What a minibinder needs to engage 5-formyltetrahydrofolate cyclo-ligase

The surface this binder covers is a set of loops rich in aromatic side chains, bordered by strands and by a helical stretch carrying lysines and arginines. It belongs to 5-formyltetrahydrofolate cyclo-ligase from Eubacteriales, and the binder is a helical minibinder of 91 residues.

Target sequence: MNKKEKDLFRKKVLQIRRVMTADERRQKNDRIQRNITSLPAYQNAEIIMMYLNYWDEVETTGVAEETLKARKKLIIPFCQGETIIPCQIKNIKDDVQLGTFGIREPGPDYLHPIPPEEIDLILVPGVVFDRQGKRIGFGKGFYDRFLPQLRKDVCIIGLAYDCQLVEKIAAEDHDFKMSLLLTENGVIYVP

Starting binder: GPLEEIIEIMKELVPDMTDDEIENFTIDFMQYHAEGGSGPSTAEEIAEILIDYFNDNIDPDLEVVQPLTLEKALKLVALMNEYAAEHIASQ

Co-folded model of the target and the binder:
């Protein structure tokens, strides 16, 4: 899939996600949180990385709070230049500041990287996912550059609403594959 | 509010855009640059990106009828930050 085809596909899927009502979104987010926290991979993981949701992304705040309550280490991304720096926080409100356009990021005292090799499980955002574990993001490639730094046994979860799933993204580049996809309808293991 | 002011400025530049198209552009632009803009991205750097986008006709489907000035670009960035703050407060 070339750049122009990817841009059109993003626009179509984002529009579908954007028109969900607040009630639909809340119900789906509650189911997604239960699906995440019920996974053996989540329950067994000690060091968990996740984005802090922005606008109409799948909400992660509840999962992040549950992660801290379970005394697991919570890692959030800090984008610097072309790279993601994984940073541990211990309090979603106090250790976080607002960056450009209100994105949540680690506060200045928490911009100390941890080794990516320490991460056991990561929740990955995207615009479109297919059932082969391929992902289309917003186009800056941050996760595509970051995911190869992780251990081979890391659990990589593509987190999406079901409306963001398609059967197949036409192969153009060799993007990094998810270990599984997780939606309000359950878990899809990538073969 | 800040979205209405963004629409007003955007219609001066691209009169053929609908209000919905401007809102979608604004959210998409903010999401794109928020995801990758957490480094030392100043309002001036983001304003330059907007200026390049509109003045260099990066999207040929947009009929840009006047140049985006630095003053207006900085105002758009400030309005986008206000719009984001308004969204956060509503959650």
């Amino acid at each position: 899939m070339n750049k122009k085809e990817k841009d059109l596909f993003r626009k179509k899927v984002l529009q579908i996600r954007r028109v969900m009502t607040a009630d639909e979104r809340r119900q789906k987010n509650d189911r997604i949180q239960r699906n995440i926290t019920s996974l053996p991979a989540y329950q067994n993981a000690e060091i968990i990385m996740m984005y802090l949701n922005y606008w109409d992304e799948v909400e992660t705040t509840g999962v992040a709070e549950e992660t801290l309550k379970a005394r697991k280490k919570l890692i959030i991304p800090f984008c610097q230049g072309e790279t993601i720096i994984p940073c541990q926080i211990k309090n979603i409100k106090d250790d976080v500041q607002l960056g450009t356009f209100g994105i949540r990021e680690p506060g200045p005292d928490y911009l100390h990287p941890i080794p990516p090799e320490e991460i056991d499980l990561i929740l990955v955002p995207g615009v479109v996912f297919d059932r082969q574990g391929k992902r289309i993001g917003f186009g800056k490639g941050f996760y595509d550059r970051f995911l190869p730094q992780l251990r081979k046994d890391v659990c990589i979860i593509g987190l999406a609403y079901d409306c963001q799933l398609v059967e197949k993204i036409a192969a153009e580049d060799h993007d990094f594959k998810m270990s599984l996809l997780l939606t309000e309808n359950g878990v899809i293991y990538v073969p | 509010g800040p979205l209405e002011e963004i629409i007003e400025i955007m219609k001066e530049l691209v009169p053929d855009m609908t209000d919905d198209e401007i809102e979608n552009f604004t959210i998409d632009f903010m999401q794109y640059h928020a995801e990758g803009g957490s480094g030392p991205s100043t309002a001036e750097e983001i304003a330059e990106i907007l200026i390049d986008y509109f003045n260099d006709n990066i999207d040929p489907d947009l009929e840009v009828v006047q140049p985006l000035t630095l003053e207006k670009a900085l105002k758009l960035v400030a309005l986008m930050n206000e719009y984001a703050a308004e969204h956060i407060a509503s959650q």

In the starting design, binder helix 2 lies against target Y54, W55, F101 and F138, with polar links to target R18. Helix 4 also covers target W55 and F101, and helix 3 reaches F101. All structures and binding outcomes here are computed predictions, not measurements. Each candidate is built on the running best and compared with it.

1. From what the model says, A to M at position 84 likely diminishes binding by a large margin. Binder A84, in helix 4, rests against target F101. With methionine there, the complex cannot be modelled reliably, so there are no new contacts to inspect. A reasonable inference is that the space beside F101 suits a methyl group and has little room for a long side chain. The starting design remains the running best.

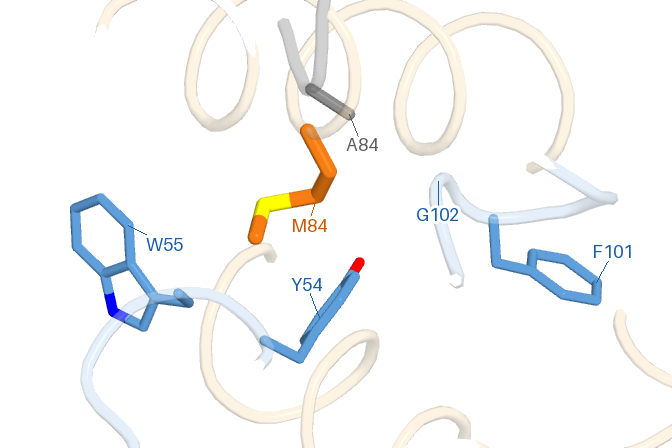
A to M at position 84, with the old side chain in gray, the new one in orange, and target Y54, W55, F101 and G102 in blue. The close-ups each come from a single predicted structure, whose polar contacts are dashed; the text follows the consensus of the predictions, so the two can differ.

2. S to G at position 38 is a large predicted gain for binding. Binder S38, in the loop after helix 2, only grazes target F78, C79, Q80 and E105, whereas the glycine backbone hydrogen bonds to the backbone of C79. Helix 2 benefits too: binder M30 reaches target Y54, and binder Q31 gains hydrogen bonds to target R18 and D56. Glycine permits backbone angles that other residues resist, which may let the loop and helix settle together more comfortably. This candidate becomes the running best.

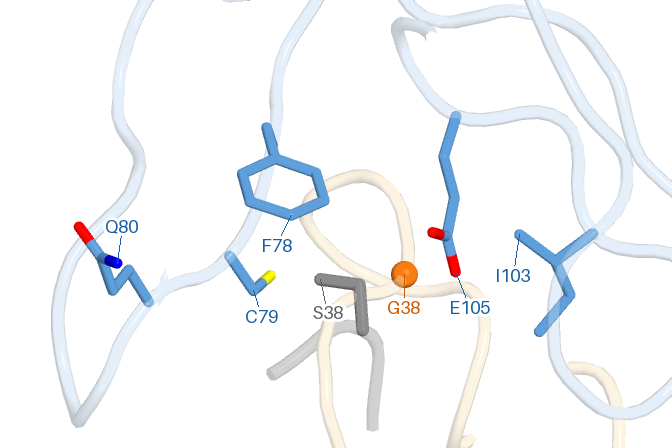
S to G at position 38, beside target F78, C79, Q80, I103 and E105.

3. The mutant with H to F at position 33 and I to T at position 46 honestly looks like a big improvement in the prediction. In helix 2, binder H33 contacts target F101, while phenylalanine spreads across target T100, F101 and I103 and hydrogen bonds through its backbone to target K140. In helix 3, threonine keeps the isoleucine's contact with F101. Target K11 trades a salt bridge with binder D59 for a hydrogen bond to the backbone of binder N57. A nonpolar ring plausibly suits this largely hydrophobic patch better than histidine, but neither replacement is tested alone. Both are carried forward alongside G38.

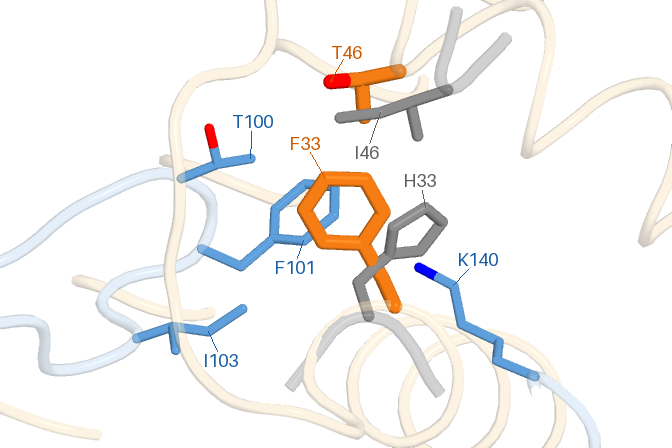
H to F at position 33 and I to T at position 46, with target T100, F101, I103 and K140.

4. G to P at position 36, with T to V at position 46, is modelled as a major regression from the running best. The binder's loop glycine makes only glancing contact, while proline presses against target P77, C79, I84, F142 and Y143. Valine stays on target F101. However, binder Y32 loses target G139, binder F33 loses target I103, and binder E35 loses its hydrogen bond to the G139 backbone. Proline's rigid ring may buy local packing at the cost of displacing its neighbours, though this candidate cannot separate the two replacements. Neither is kept.

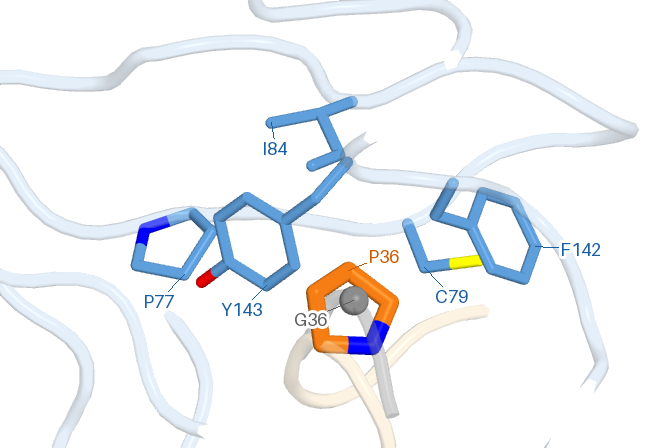
G to P at position 36, among target P77, C79, I84, F142 and Y143.

5. Within the binder, changing Q to F at position 31 and G to S at position 38 sharply decreases predicted affinity. Binder Q31, in helix 2, hydrogen bonds to target R18, D56 and the Y54 backbone. Phenylalanine keeps the packing on target Y54, W55 and F138 and adds E57, but its ring cannot make those bonds. Serine retains the backbone bond to target C79 and gains contacts with target I103 and E105, while binder G39 loses its bond to E105. Losing the amide probably hurts, but serine at 38 has already fared much worse than glycine, so position 31 cannot take all the blame. The running best stands.

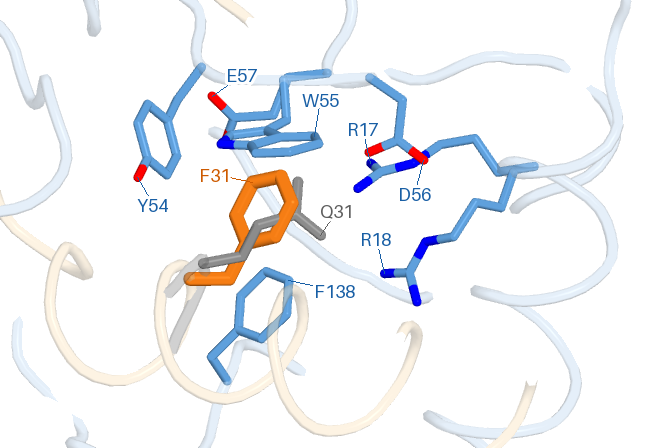
Q to F at position 31, with target R18, Y54, W55, D56, E57 and F138.

6. With H to W at position 87, computed target engagement is comparable to the running best. Either ring at this helix 4 position lies against target W55, and a salt bridge appears elsewhere between binder D56 and target K3. The larger ring finds no additional partner, which suggests that histidine already supplies the useful contact. H87 stays.

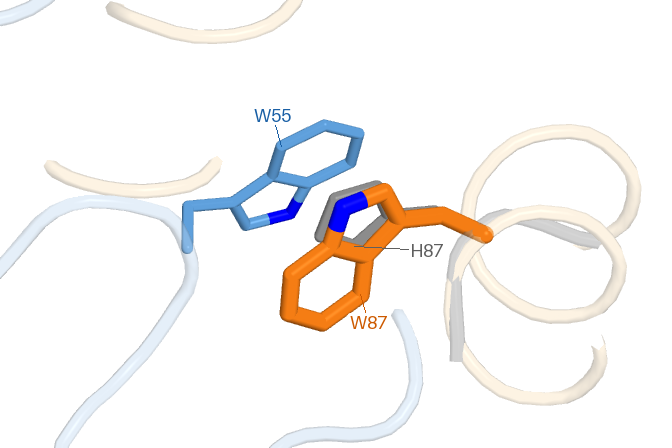
H to W at position 87, next to target W55.

7. Going by the model, M to Y at position 30 with F to I at position 33 likely diminishes binding. Both sit in helix 2. Tyrosine touches the same target residues as methionine: Y54, W55 and F101. Isoleucine keeps target F101 and I103 but gives up T100 and the backbone bond to K140. The binder loop also rearranges, with G36 and G37 bonding to target C79 in place of G38. A branched side chain may cover this patch less well than a flat ring, or the stiffer tyrosine may nudge the helix. Both replacements are dropped.

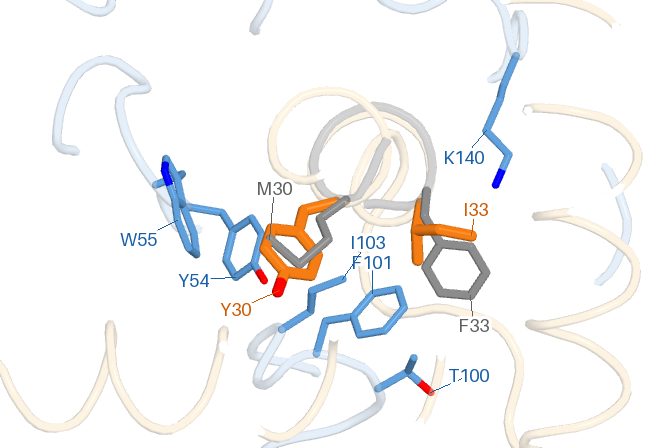
M to Y at position 30 and F to I at position 33, with target Y54, W55, T100, F101, I103 and K140.

8. D to E at position 28, paired with S to E at position 41, is predicted to be binding-neutral. Binder D28, in helix 2, forms a salt bridge with target R18. The longer glutamate keeps it, adds one to target K11 and touches target L14. In exchange, binder I27 and Q31 lose their contacts with R18, and Q31 loses its bond to the target Y54 backbone. Loop position 41 only brushes target T100 either way. The gains and losses seem to cancel, and the pair is not kept.

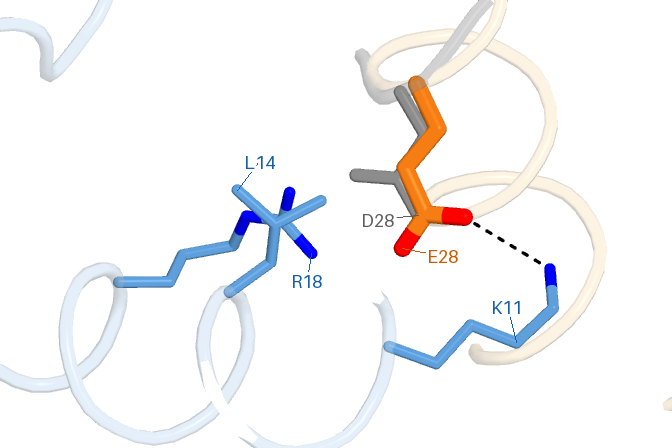
D to E at position 28, near target K11, L14 and R18.

9. The mutant with E to L at position 35 and V to I at position 77 looks like a step backward in the model. Binder E35, in the loop, forms a salt bridge with target R135 and hydrogen bonds to the backbone of target F138, G139 and K140. Leucine instead lies against target Y54, E57, I103 and F138, while binder M30, Q31 and Y32 each lose some contact. Position 77, in helix 4, touches target F101 before and after. A greasy side chain may be drawn away from the polar site and disturb helix 2, though extra bulk at 77 could also contribute. Neither replacement goes forward.

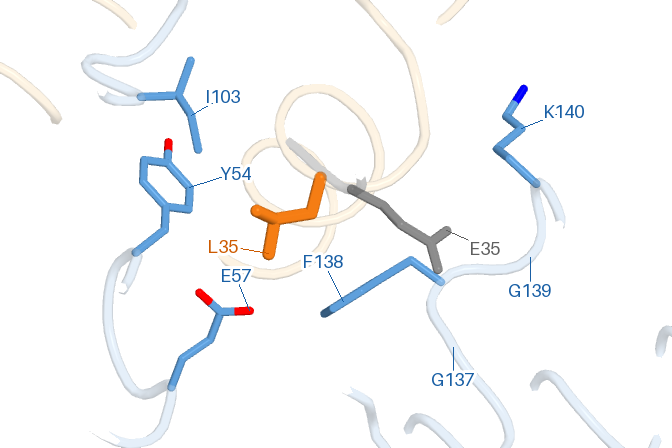
E to L at position 35, with target Y54, E57, I103 and G137 through K140.

10. E to D at position 35 comes out as essentially no change from the running best in predicted binding. The shorter acid still touches target F138 but loses the salt bridge to R135 and the bonds to the target backbone. The contacts do not explain why this costs so little. Retaining a negative charge near target R135 and K140 may matter more than the exact bonds. E35 stays.

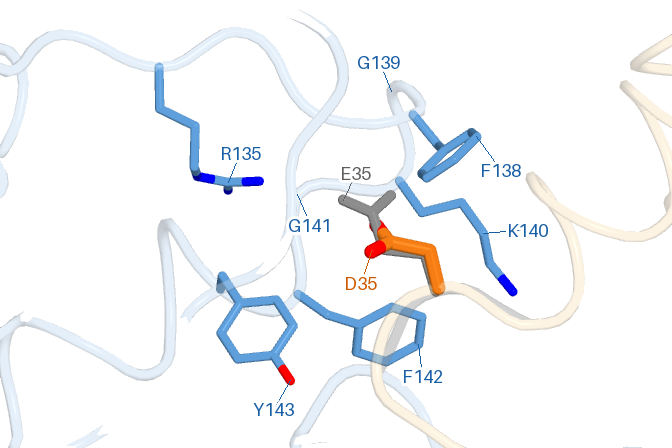
E to D at position 35, beside target R135 and F138 through Y143.

11. Combining E to D at position 35 with N to Q at position 81 greatly decreases the binder's expected affinity. In the running best, binder E35 engages target R135 and the F138 loop, while binder N81, in helix 4, sits against target F101 and hydrogen bonds to its backbone. The variant yields no trustworthy placement on the target. Since D35 alone is tolerated, suspicion falls on Q81 or on the combination. An extra methylene could carry the amide past its backbone partner. The candidate is set aside.

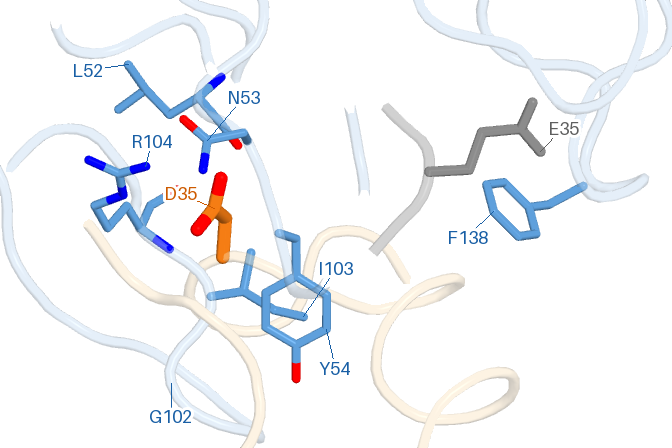
E to D at position 35, with the variant laid onto the earlier design's pose near target Y54, I103, R104 and F138.

12. For T to V at position 46 with Q to E at position 66, modelled engagement is about level with the running best. Valine, similar in shape to threonine, keeps target F101 and adds T100. Binder loop position 66 has no lasting contact with the target in either form. Valine's apparent harmlessness here points to proline as the likelier problem in candidate 4. The running best is unchanged.

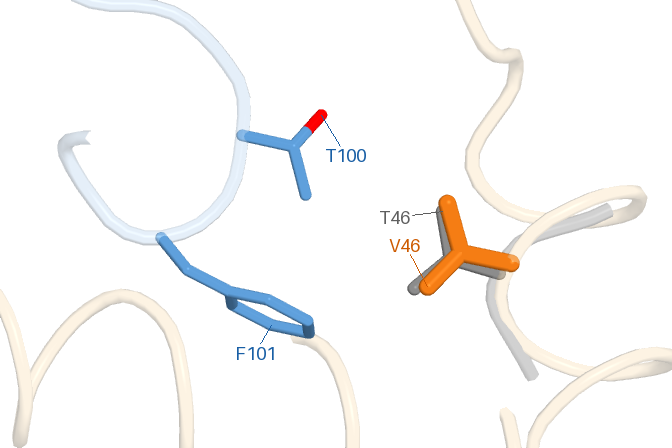
T to V at position 46, with target T100 and F101.

13. From what the model says, N to F at position 24 likely has no appreciable effect on binding. Binder N24, in helix 2, hydrogen bonds to target R18, whereas phenylalanine leans on target Q15 and R18. Arginine can partner either an amide or an aromatic ring, so this may be an even trade. N24 is retained.

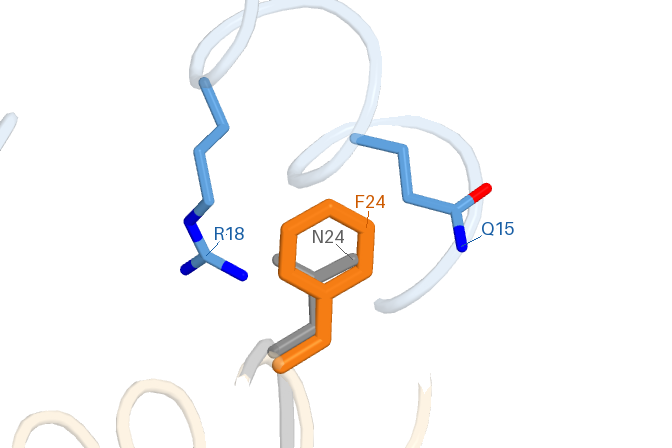
N to F at position 24, beside target Q15 and R18.

14. P to Y at position 40 is binding-neutral in the prediction. The binder's loop proline rests on target F78. Tyrosine keeps that contact, reaches target E105 and hydrogen bonds to the backbone of target P106 and G107, while binder Q31 loses its bond to the target Y54 backbone. That loss, or a looser loop without proline, may offset the new contacts. P40 stays.

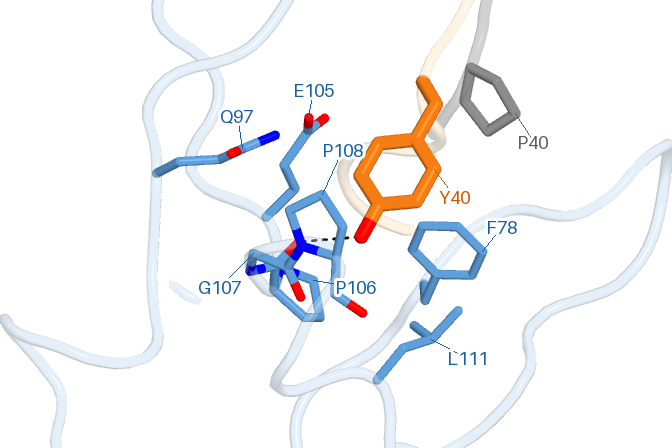
P to Y at position 40, with target F78, E105, P106 and G107.

15. The mutant with A to L at position 84 honestly looks like a long step backward for predicted binding. Leucine touches target W55 as well as the alanine's partner, F101. But binder I88, a turn along helix 4, comes off target G102, and binder Q31 loses its bond to the target Y54 backbone. New contacts with target K3 and K4 do not make up the difference. Together with the methionine result, this suggests that bulk at 84 keeps the helix from seating properly. Alanine stays.

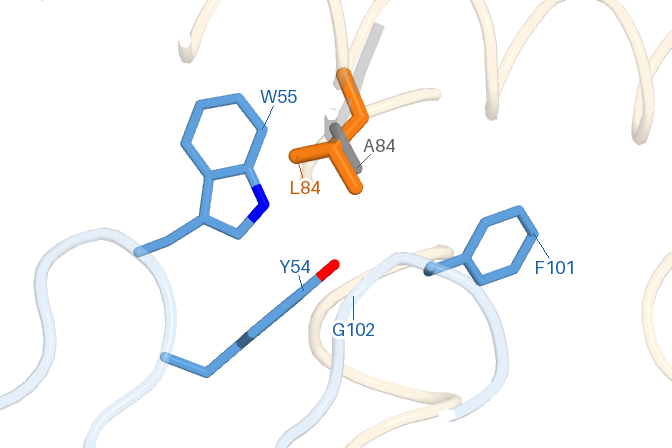
A to L at position 84, with target Y54, W55, F101 and G102.

The overall best is candidate 3, which carries H to F at position 33, S to G at position 38 and I to T at position 46. It is predicted to bind far better than the start, and its interface is modelled with confidence.

Final binder: GPLEEIIEIMKELVPDMTDDEIENFTIDFMQYFAEGGGGPSTAEETAEILIDYFNDNIDPDLEVVQPLTLEKALKLVALMNEYAAEHIASQ

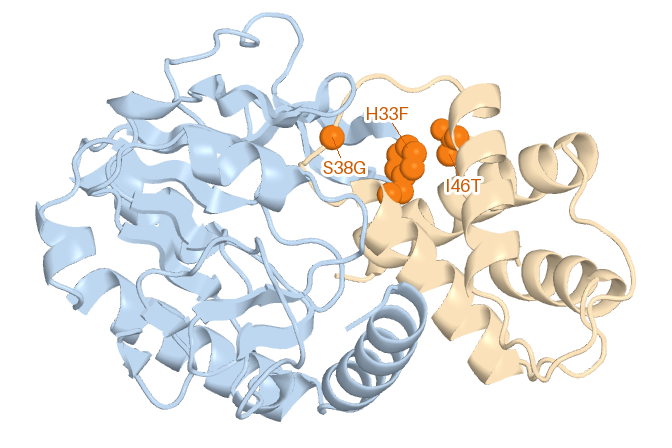
The whole final complex, with the target in pale blue, the binder in pale orange, and side chains that differ from the start as orange spheres.

The predictions favor a binder that fits closely around target F101 and W55. Binder F29, M30, F33, T46, V77, M80, N81 and A84 surround F101, while binder I27, M30, Q31, Y83 and H87 cover W55. The clearest preferences are a small side chain at 84 and glycine at 38, where the loop meets the target C79 backbone. On the less direct evidence of paired replacements, the predictions also favor methionine at 30, a hydrogen-bonding amide at 31, a nonpolar aromatic ring at 33, an acid of either length at 35, flexibility at 36 and the shorter amide at 81. Threonine or valine appears to serve at 46.

Binder positions 24, 28, 40, 41, 66 and 87 accept the replacements tried without predicted benefit. The changes to avoid are added bulk at 84, serine at 38 and, more tentatively, proline at 36, a longer side chain at 81 and hydrophobic residues at 31 or 35. On this surface, the predictions favor keeping helix 2 and its loop well seated over adding contacts at any single position.